Recognition of a bacterial DUF1508 protein by a designed antibody Fv

The starting design was an antibody Fv modelled against a bacterial DUF1508 domain-containing protein. Every structure and binding outcome described here came from computation, not experiment.

Target: MFNFQFFLISKPIISIMGKFVISTRKNGEVQFNLKAGNGEVILASEGYSAKTSALNGIESVRKNASDDNRYERKESKNGKFMFNLKASNGQVIGTSELYESASGRDKGIESVKRNAPDATIDDQTA

Starting design: VH: QVQLVQSGAEVKKPGSSVKVSCKASGGTLLFDRVSWVRQAPGQGLEYLGWIYFFSGNTKYNEKFKGRVTITADKSTSTAYMELSSLRSEDTAVYYCAREEMYYLSGESPEDYWGQGTMVTVSS VL: DVVMTQSPLSLPVTLGQPASISCRSSQSLVGDYDSPALYWFQQRPGQSPRRLIYKVSNRDSGVPDRFSGSGSGTDFTLKISRVEAEDVGVYYCMQSYYGRFTFGQGTKLEIK

Numbering is sequential along each chain. Binder residues are marked VH or VL, and unmarked residues belong to the target.

VH M101, VH Y103 and VH S105 of CDR-H3 paired through their backbones with the target strand at I121 and D123. CDR-H2 lay against the helix bearing E59, R62 and K63, while VH R33 formed a salt bridge with D118 in a target loop. CDR-L1 reached the loops around M17 and N38 and joined CDR-L3 on a second helix, around R114.

1. Round 1 combined VH Y102R with VL Y39N, and the predicted result was a large setback. In CDR-H3, VH Y102 had rested against L55, I121 and D123 and hydrogen-bonded to D123, whereas VL Y39 only grazed D118. The variant could not be placed reliably, so its contacts were unknown. Arginine may have suited the hydrophobic patch poorly, but neither mutation was tested alone. The starting design remained the parent.

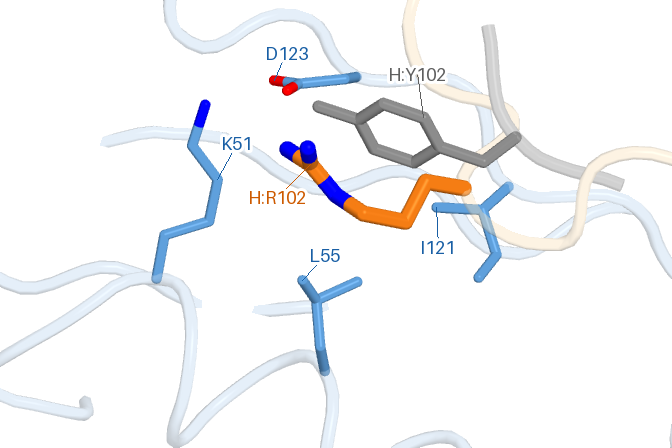
VH Y102R is laid onto the parent's pose near K51, L55, I121 and D123, with the old side chain gray, the new one orange and target residues blue. Dashes in these pictures mark polar contacts in a single prediction; the description keeps to bonds found in a majority of the models.

2. The binder bearing VH N57F was predicted to outperform the parent. The asparagine in CDR-H2 had touched K63, and the phenylalanine lay against both R62 and K63, probably because a broad ring can cover the hydrocarbon stems of these basic side chains. Elsewhere, VH Y103 gained contact with D122, and VH S55 eased away from E59. The mutation was carried forward.

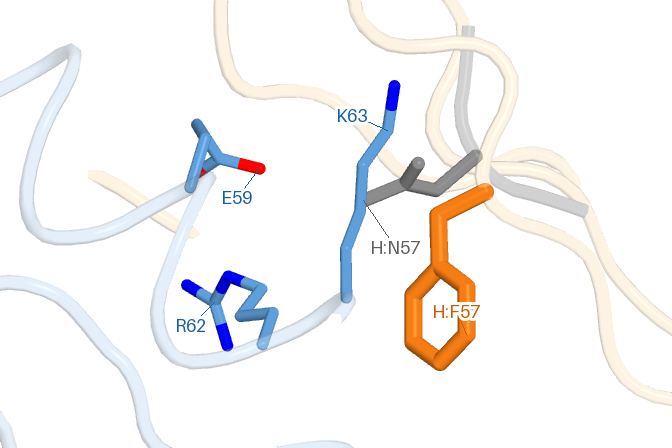
VH N57F is shown with E59, R62 and K63.

3. Together, VL S35Y and VL G99R sharply lowered predicted affinity. In CDR-L1, VL S35 had hydrogen-bonded to the I16 backbone, and the tyrosine leaned on I13 instead. In CDR-L3, VL G99 had skimmed P117 and D118, but the arginine found no lasting partner. Hydrogen bonds from VL S96 to D118 and from VL Y98 to E110 also vanished, suggesting a disturbed CDR-L3. Neither mutation was kept.

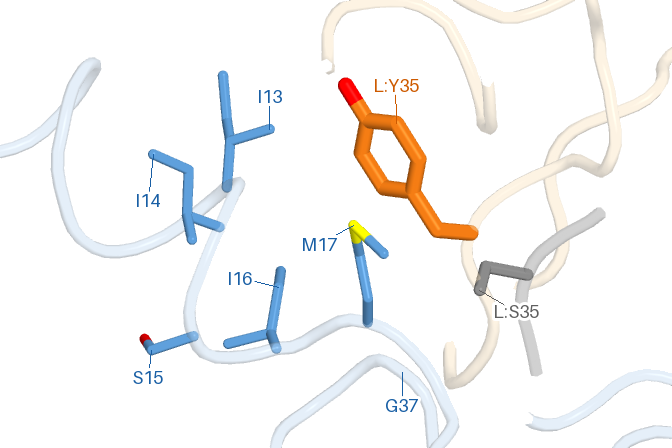
VL S35Y is shown with I13, S15, I16 and M17.

4. Round 4 examined VH Y52Q with VH S55A, and the prediction was greatly reduced binding. In CDR-H2, VH Y52 had lain against R62 and hydrogen-bonded to it and to the P117 backbone, while VH S55 scarcely reached E59 and K63. No dependable pose emerged for the variant. Losing the tyrosine's link between helix and loop seemed the likelier cause, although the pairing left this unproven. The parent stood.

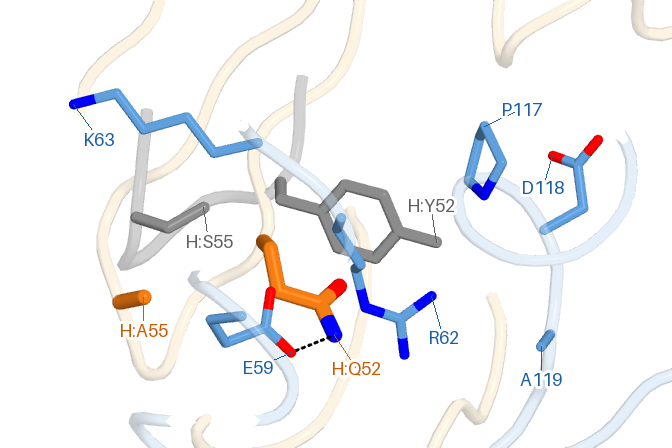
VH Y52Q and VH S55A are shown with E59, R62, K63 and P117.

5. The computed verdict on VH S55T was reduced binding. Threonine settled against E59, which the serine only brushed in this parent, so the contacts did not explain the loss. A branched side chain may have fitted this part of CDR-H2 less easily. Serine was retained.

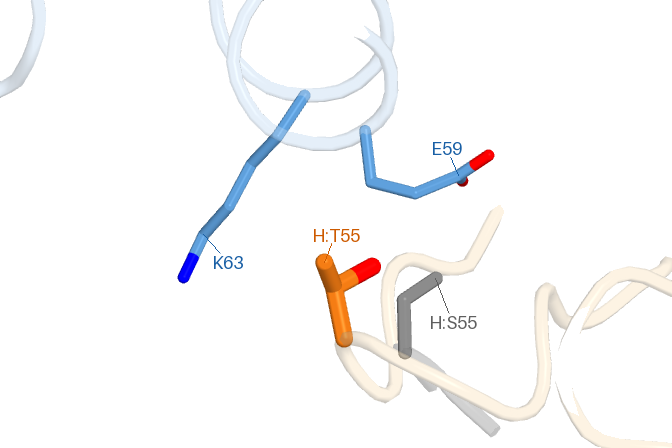
VH S55T is shown with E59 and K63.

6. For VL V30D with VL A37S, the prediction was an improvement. In CDR-L1, VL V30 had lacked a steady contact, whereas the aspartate made a backbone hydrogen bond to R114. The serine lost the faint contact of VL A37 with D118. Elsewhere, VH F54 reached L55 and VH S55 hydrogen-bonded to E59, while the losses included the salt bridge from VL D34 to R114. The benefit may therefore have reflected a broader resettling of the interface. Both mutations entered the parent.

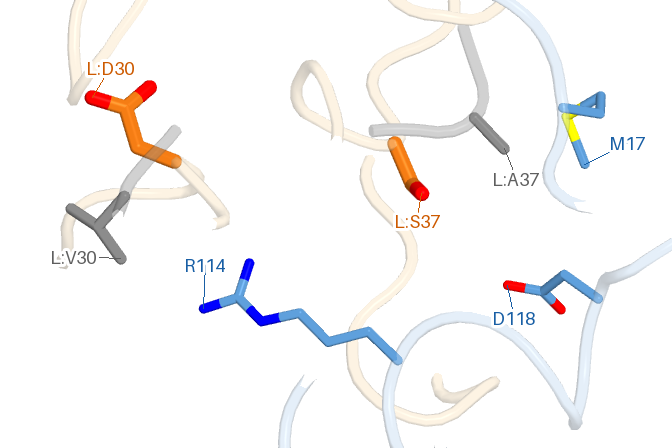
VL V30D and VL A37S are shown with M17, R114 and D118.

7. The effect of VL D30T with VL Y98R was a steep fall in modelled affinity. Threonine lost the backbone bond to R114. In CDR-L3, VL Y98 had covered E110, K113 and R114 and hydrogen-bonded to E110. Arginine formed a salt bridge with E110 but brought its positive charge close to K113. Repulsion may have offset the new ion pair, though either mutation could have contributed, and both were dropped.

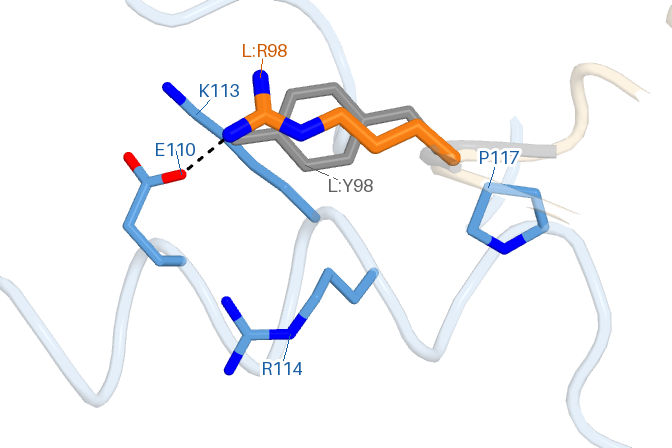
VL Y98R is shown with E110, K113 and R114.

8. Round 8 tested VL F101T, which was predicted to reduce binding. This CDR-L3 phenylalanine had made only glancing contact with D118, and threonine made no stable contact. So small a change at the interface explained little, and the ring may instead have supported the neighbouring binder loops. The parent was unchanged.

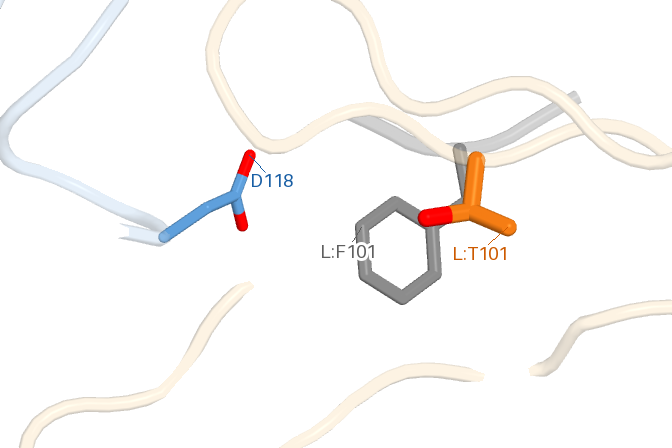
VL F101T is shown with D118.

9. The verdict on VH E107G with VL D32Y was improved predicted binding. In CDR-L1, VL D32 had formed a salt bridge with K107, and the tyrosine gave this up to lie across K107 and E110. Neither VH E107 nor its glycine replacement in CDR-H3 held a steady target contact. A neutral ring plausibly suited a helix face of mixed charge, but altered charge or flexibility in CDR-H3 could also have helped. Both mutations were carried forward.

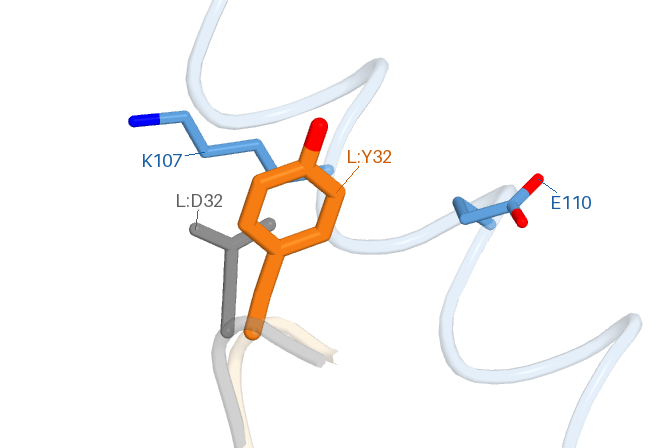
VL D32Y is shown with K107 and E110.

10. VH Y103E with the reversion VL Y32D amounted to a predicted setback. In CDR-H3, glutamate kept the tyrosine's backbone pairing with I121 and hydrogen-bonded to T120, but lost the pairing with D123 and sat near the like charge of D122. The aspartate regained its salt bridge with K107 and lost contact with E110. Repulsion at the acidic strand and reduced coverage of the helix were both plausible costs. The parent was kept.

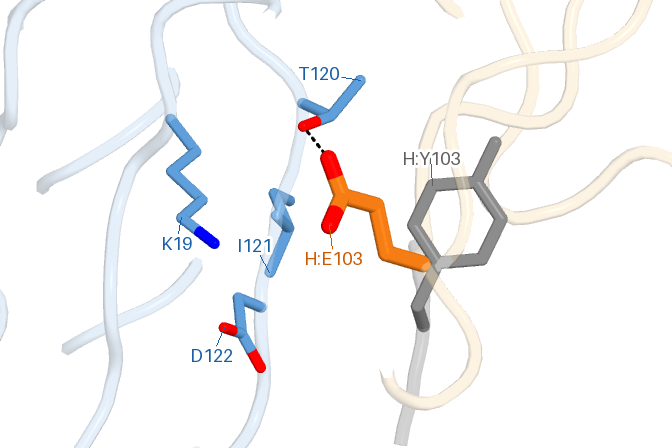
VH Y103E is shown with T120, I121 and D122.

11. The binder bearing VL D34K fell far short of the parent in predicted binding. This CDR-L1 aspartate had nestled against A36 and hydrogen-bonded to N115 and the G37 backbone. Lysine held no steady contact, the pose shifted, and VL Y33 lost its backbone pairing with N38. The site probably called for a short hydrogen-bond acceptor, which a long cationic donor could not replace. The mutation was discarded.

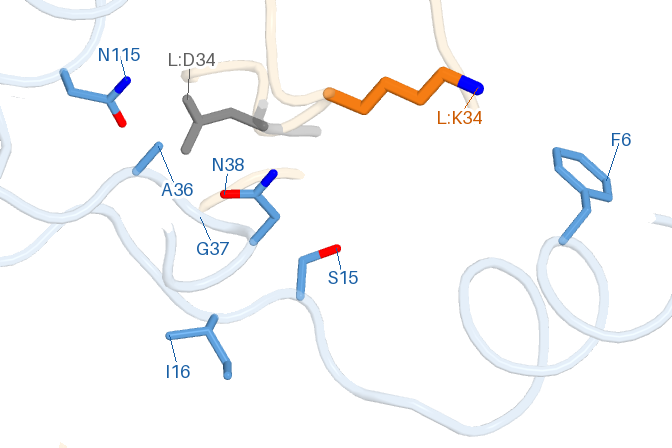
VL D34K is shown with A36, G37, N38 and N115.

12. Combining VH Y103V with VL Y32S lowered the expected affinity. Valine preserved the backbone pairing with I121 and D123 but no longer rested on T120. Serine still touched K107 but did not reach E110. Each smaller side chain covered less of the target, which may have accounted for the decline, though their shares could not be separated. Both tyrosines stayed.

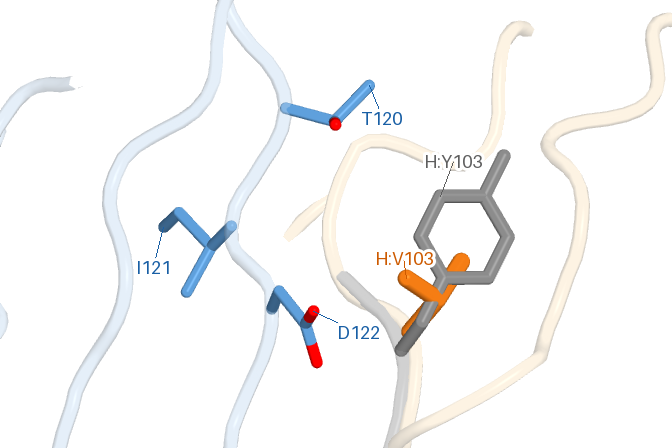
VH Y103V is shown with T120, I121 and D122.

13. Round 13 paired VL Y32R with VL Y98D, and the prediction was reduced binding. Arginine lost contact with E110 and lay against the similarly charged K107. Aspartate kept only the contact with S66, giving up the tyrosine's hold on E110, K113 and R114. As in round 7, charged replacements appeared to suit this helix face less well than tyrosine. Neither was adopted.

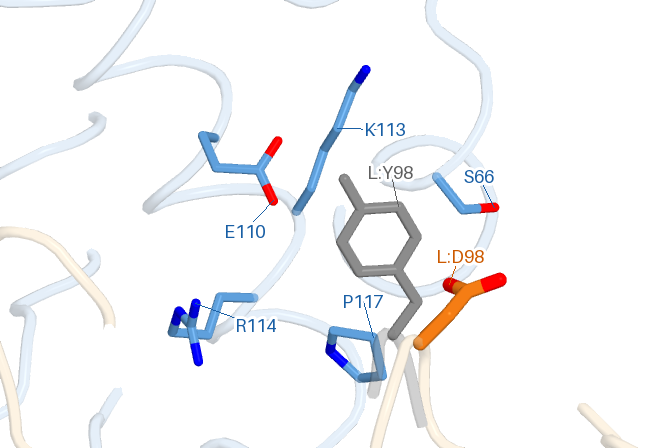
VL Y98D is shown with S66, E110, K113 and R114.

14. The modelled verdict on VL G99K was greatly reduced binding. Glycine had lain just within reach of P117 and D118, and lysine, like arginine in round 3, found no stable partner. VH R33 lost its packing against D118, and VL Y33 withdrew from A36 and I42. This single mutation suggested that the position lacked room for a long basic side chain or relied on glycine's backbone freedom. Glycine was retained.

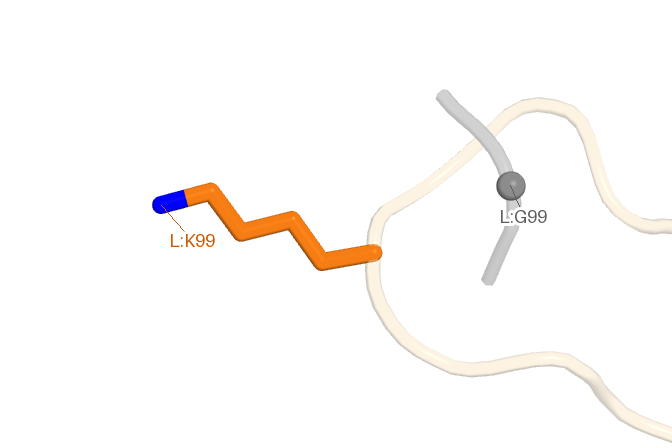
VL G99K is shown with the parent laid onto the new pose and no target residue near enough to draw.

15. VH S55H was, in sum, a predicted setback. In this parent the serine both touched E59 and hydrogen-bonded to it, and histidine kept the contact without the bond. New contacts elsewhere, at P117, D118 and D122, did not compensate. Since threonine had also fared worse when the serine lacked that bond, small size may have mattered as well. The parent stood.

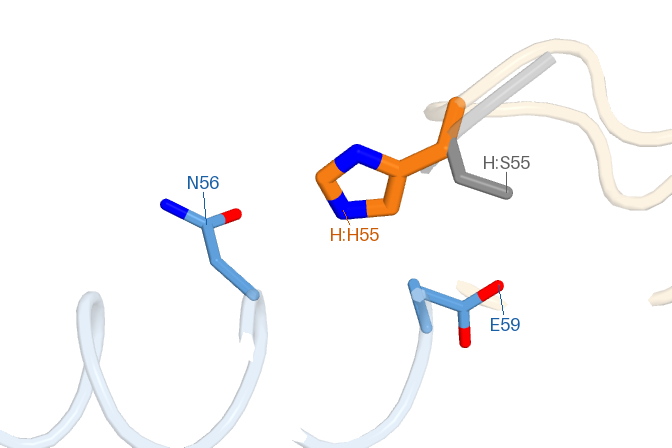
VH S55H is shown with N56 and E59.

16. The binder bearing VL G31K was predicted to underperform the parent. Lysine lay against R114, which the glycine had only skirted, but farther along CDR-L1, VL Y33 lost I42 and VL D34 lost A36. VL Y98 also parted from S66. Adding a side chain may have reshaped the loop at its neighbours' expense, and the mutation was not kept.

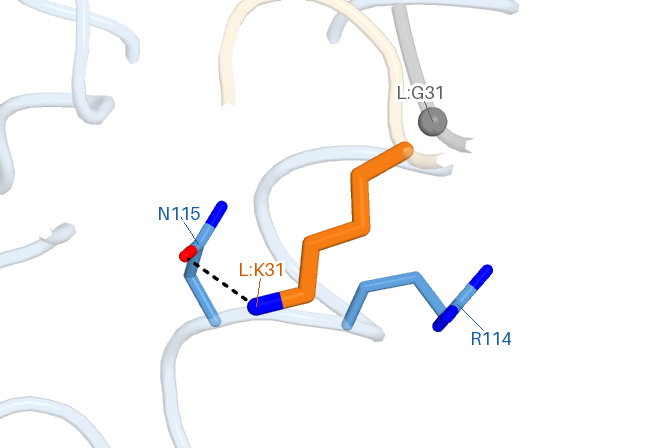
VL G31K is shown with R114 and N115.

17. VH Y52W with VL D30Q lowered computed affinity. Tryptophan still lay against R62 and bonded to the P117 backbone, but lacked the tyrosine's hydrogen bond to R62. Glutamine preserved the backbone bond to R114 while removing a negative charge near that arginine. Either loss could have mattered, and the parent was retained.

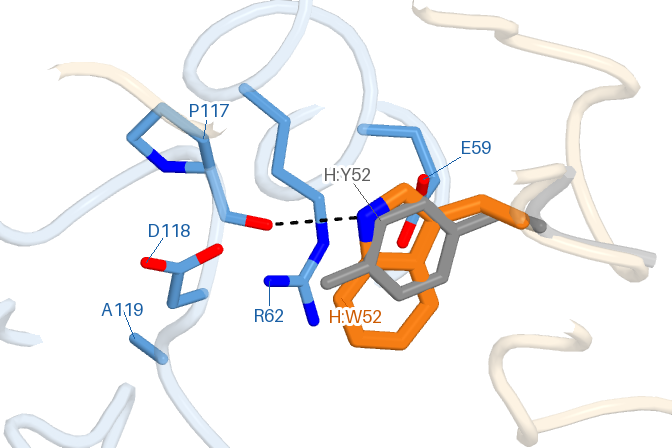
VH Y52W is shown with E59, R62 and P117.

The best design was the one formed in round 9, carrying VH N57F, VH E107G, VL V30D, VL D32Y and VL A37S. Its predicted binding was far better than that of the starting design, and its interface was modelled with confidence.

Final design: VH: QVQLVQSGAEVKKPGSSVKVSCKASGGTLLFDRVSWVRQAPGQGLEYLGWIYFFSGFTKYNEKFKGRVTITADKSTSTAYMELSSLRSEDTAVYYCAREEMYYLSGGSPEDYWGQGTMVTVSS VL: DVVMTQSPLSLPVTLGQPASISCRSSQSLDGYYDSPSLYWFQQRPGQSPRRLIYKVSNRDSGVPDRFSGSGSGTDFTLKISRVEAEDVGVYYCMQSYYGRFTFGQGTKLEIK

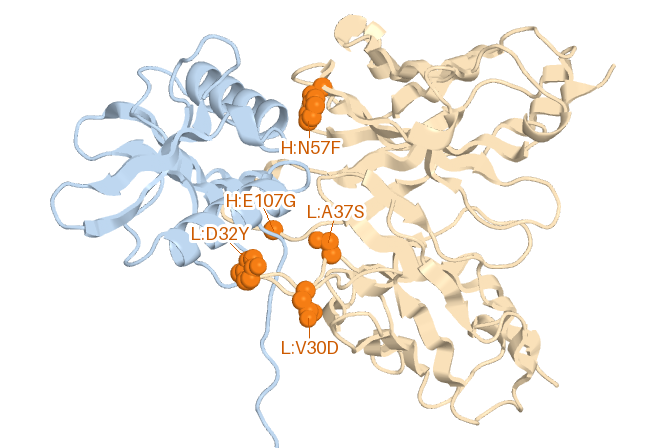
The final complex is shown with the target pale blue, the binder pale orange and the side chains that differ from the start as orange spheres.

On the VH side, the predictions favored CDR-H3 backbone pairing along I121 to D123, with the rings of VH Y102 and VH Y103 covering L55 and T120. At the helix bearing R62, they favored the hydrogen-bonding ring of VH Y52, the small hydroxyl side chain of VH S55 and the aromatic face of VH F57. VH R33 and VL S96 held D118, although neither was varied.

On the VL side, they favored the neutral rings of VL Y32 and VL Y98 over the mixed charges from K107 to R114, VL D30 beside R114, and the short acidic VL D34 between G37 and N115. VL G31, VL G99 and VL F101 were best left in place despite minimal contact. The preferences at VH 52, VH 102, VH 103, VL 30, VL 32 and VL 98 rested on paired mutations and were less certain. The predictions argued against putting like charges beside K107, K113 or D122, replacing those VL glycines with long basic residues, and enlarging VH S55.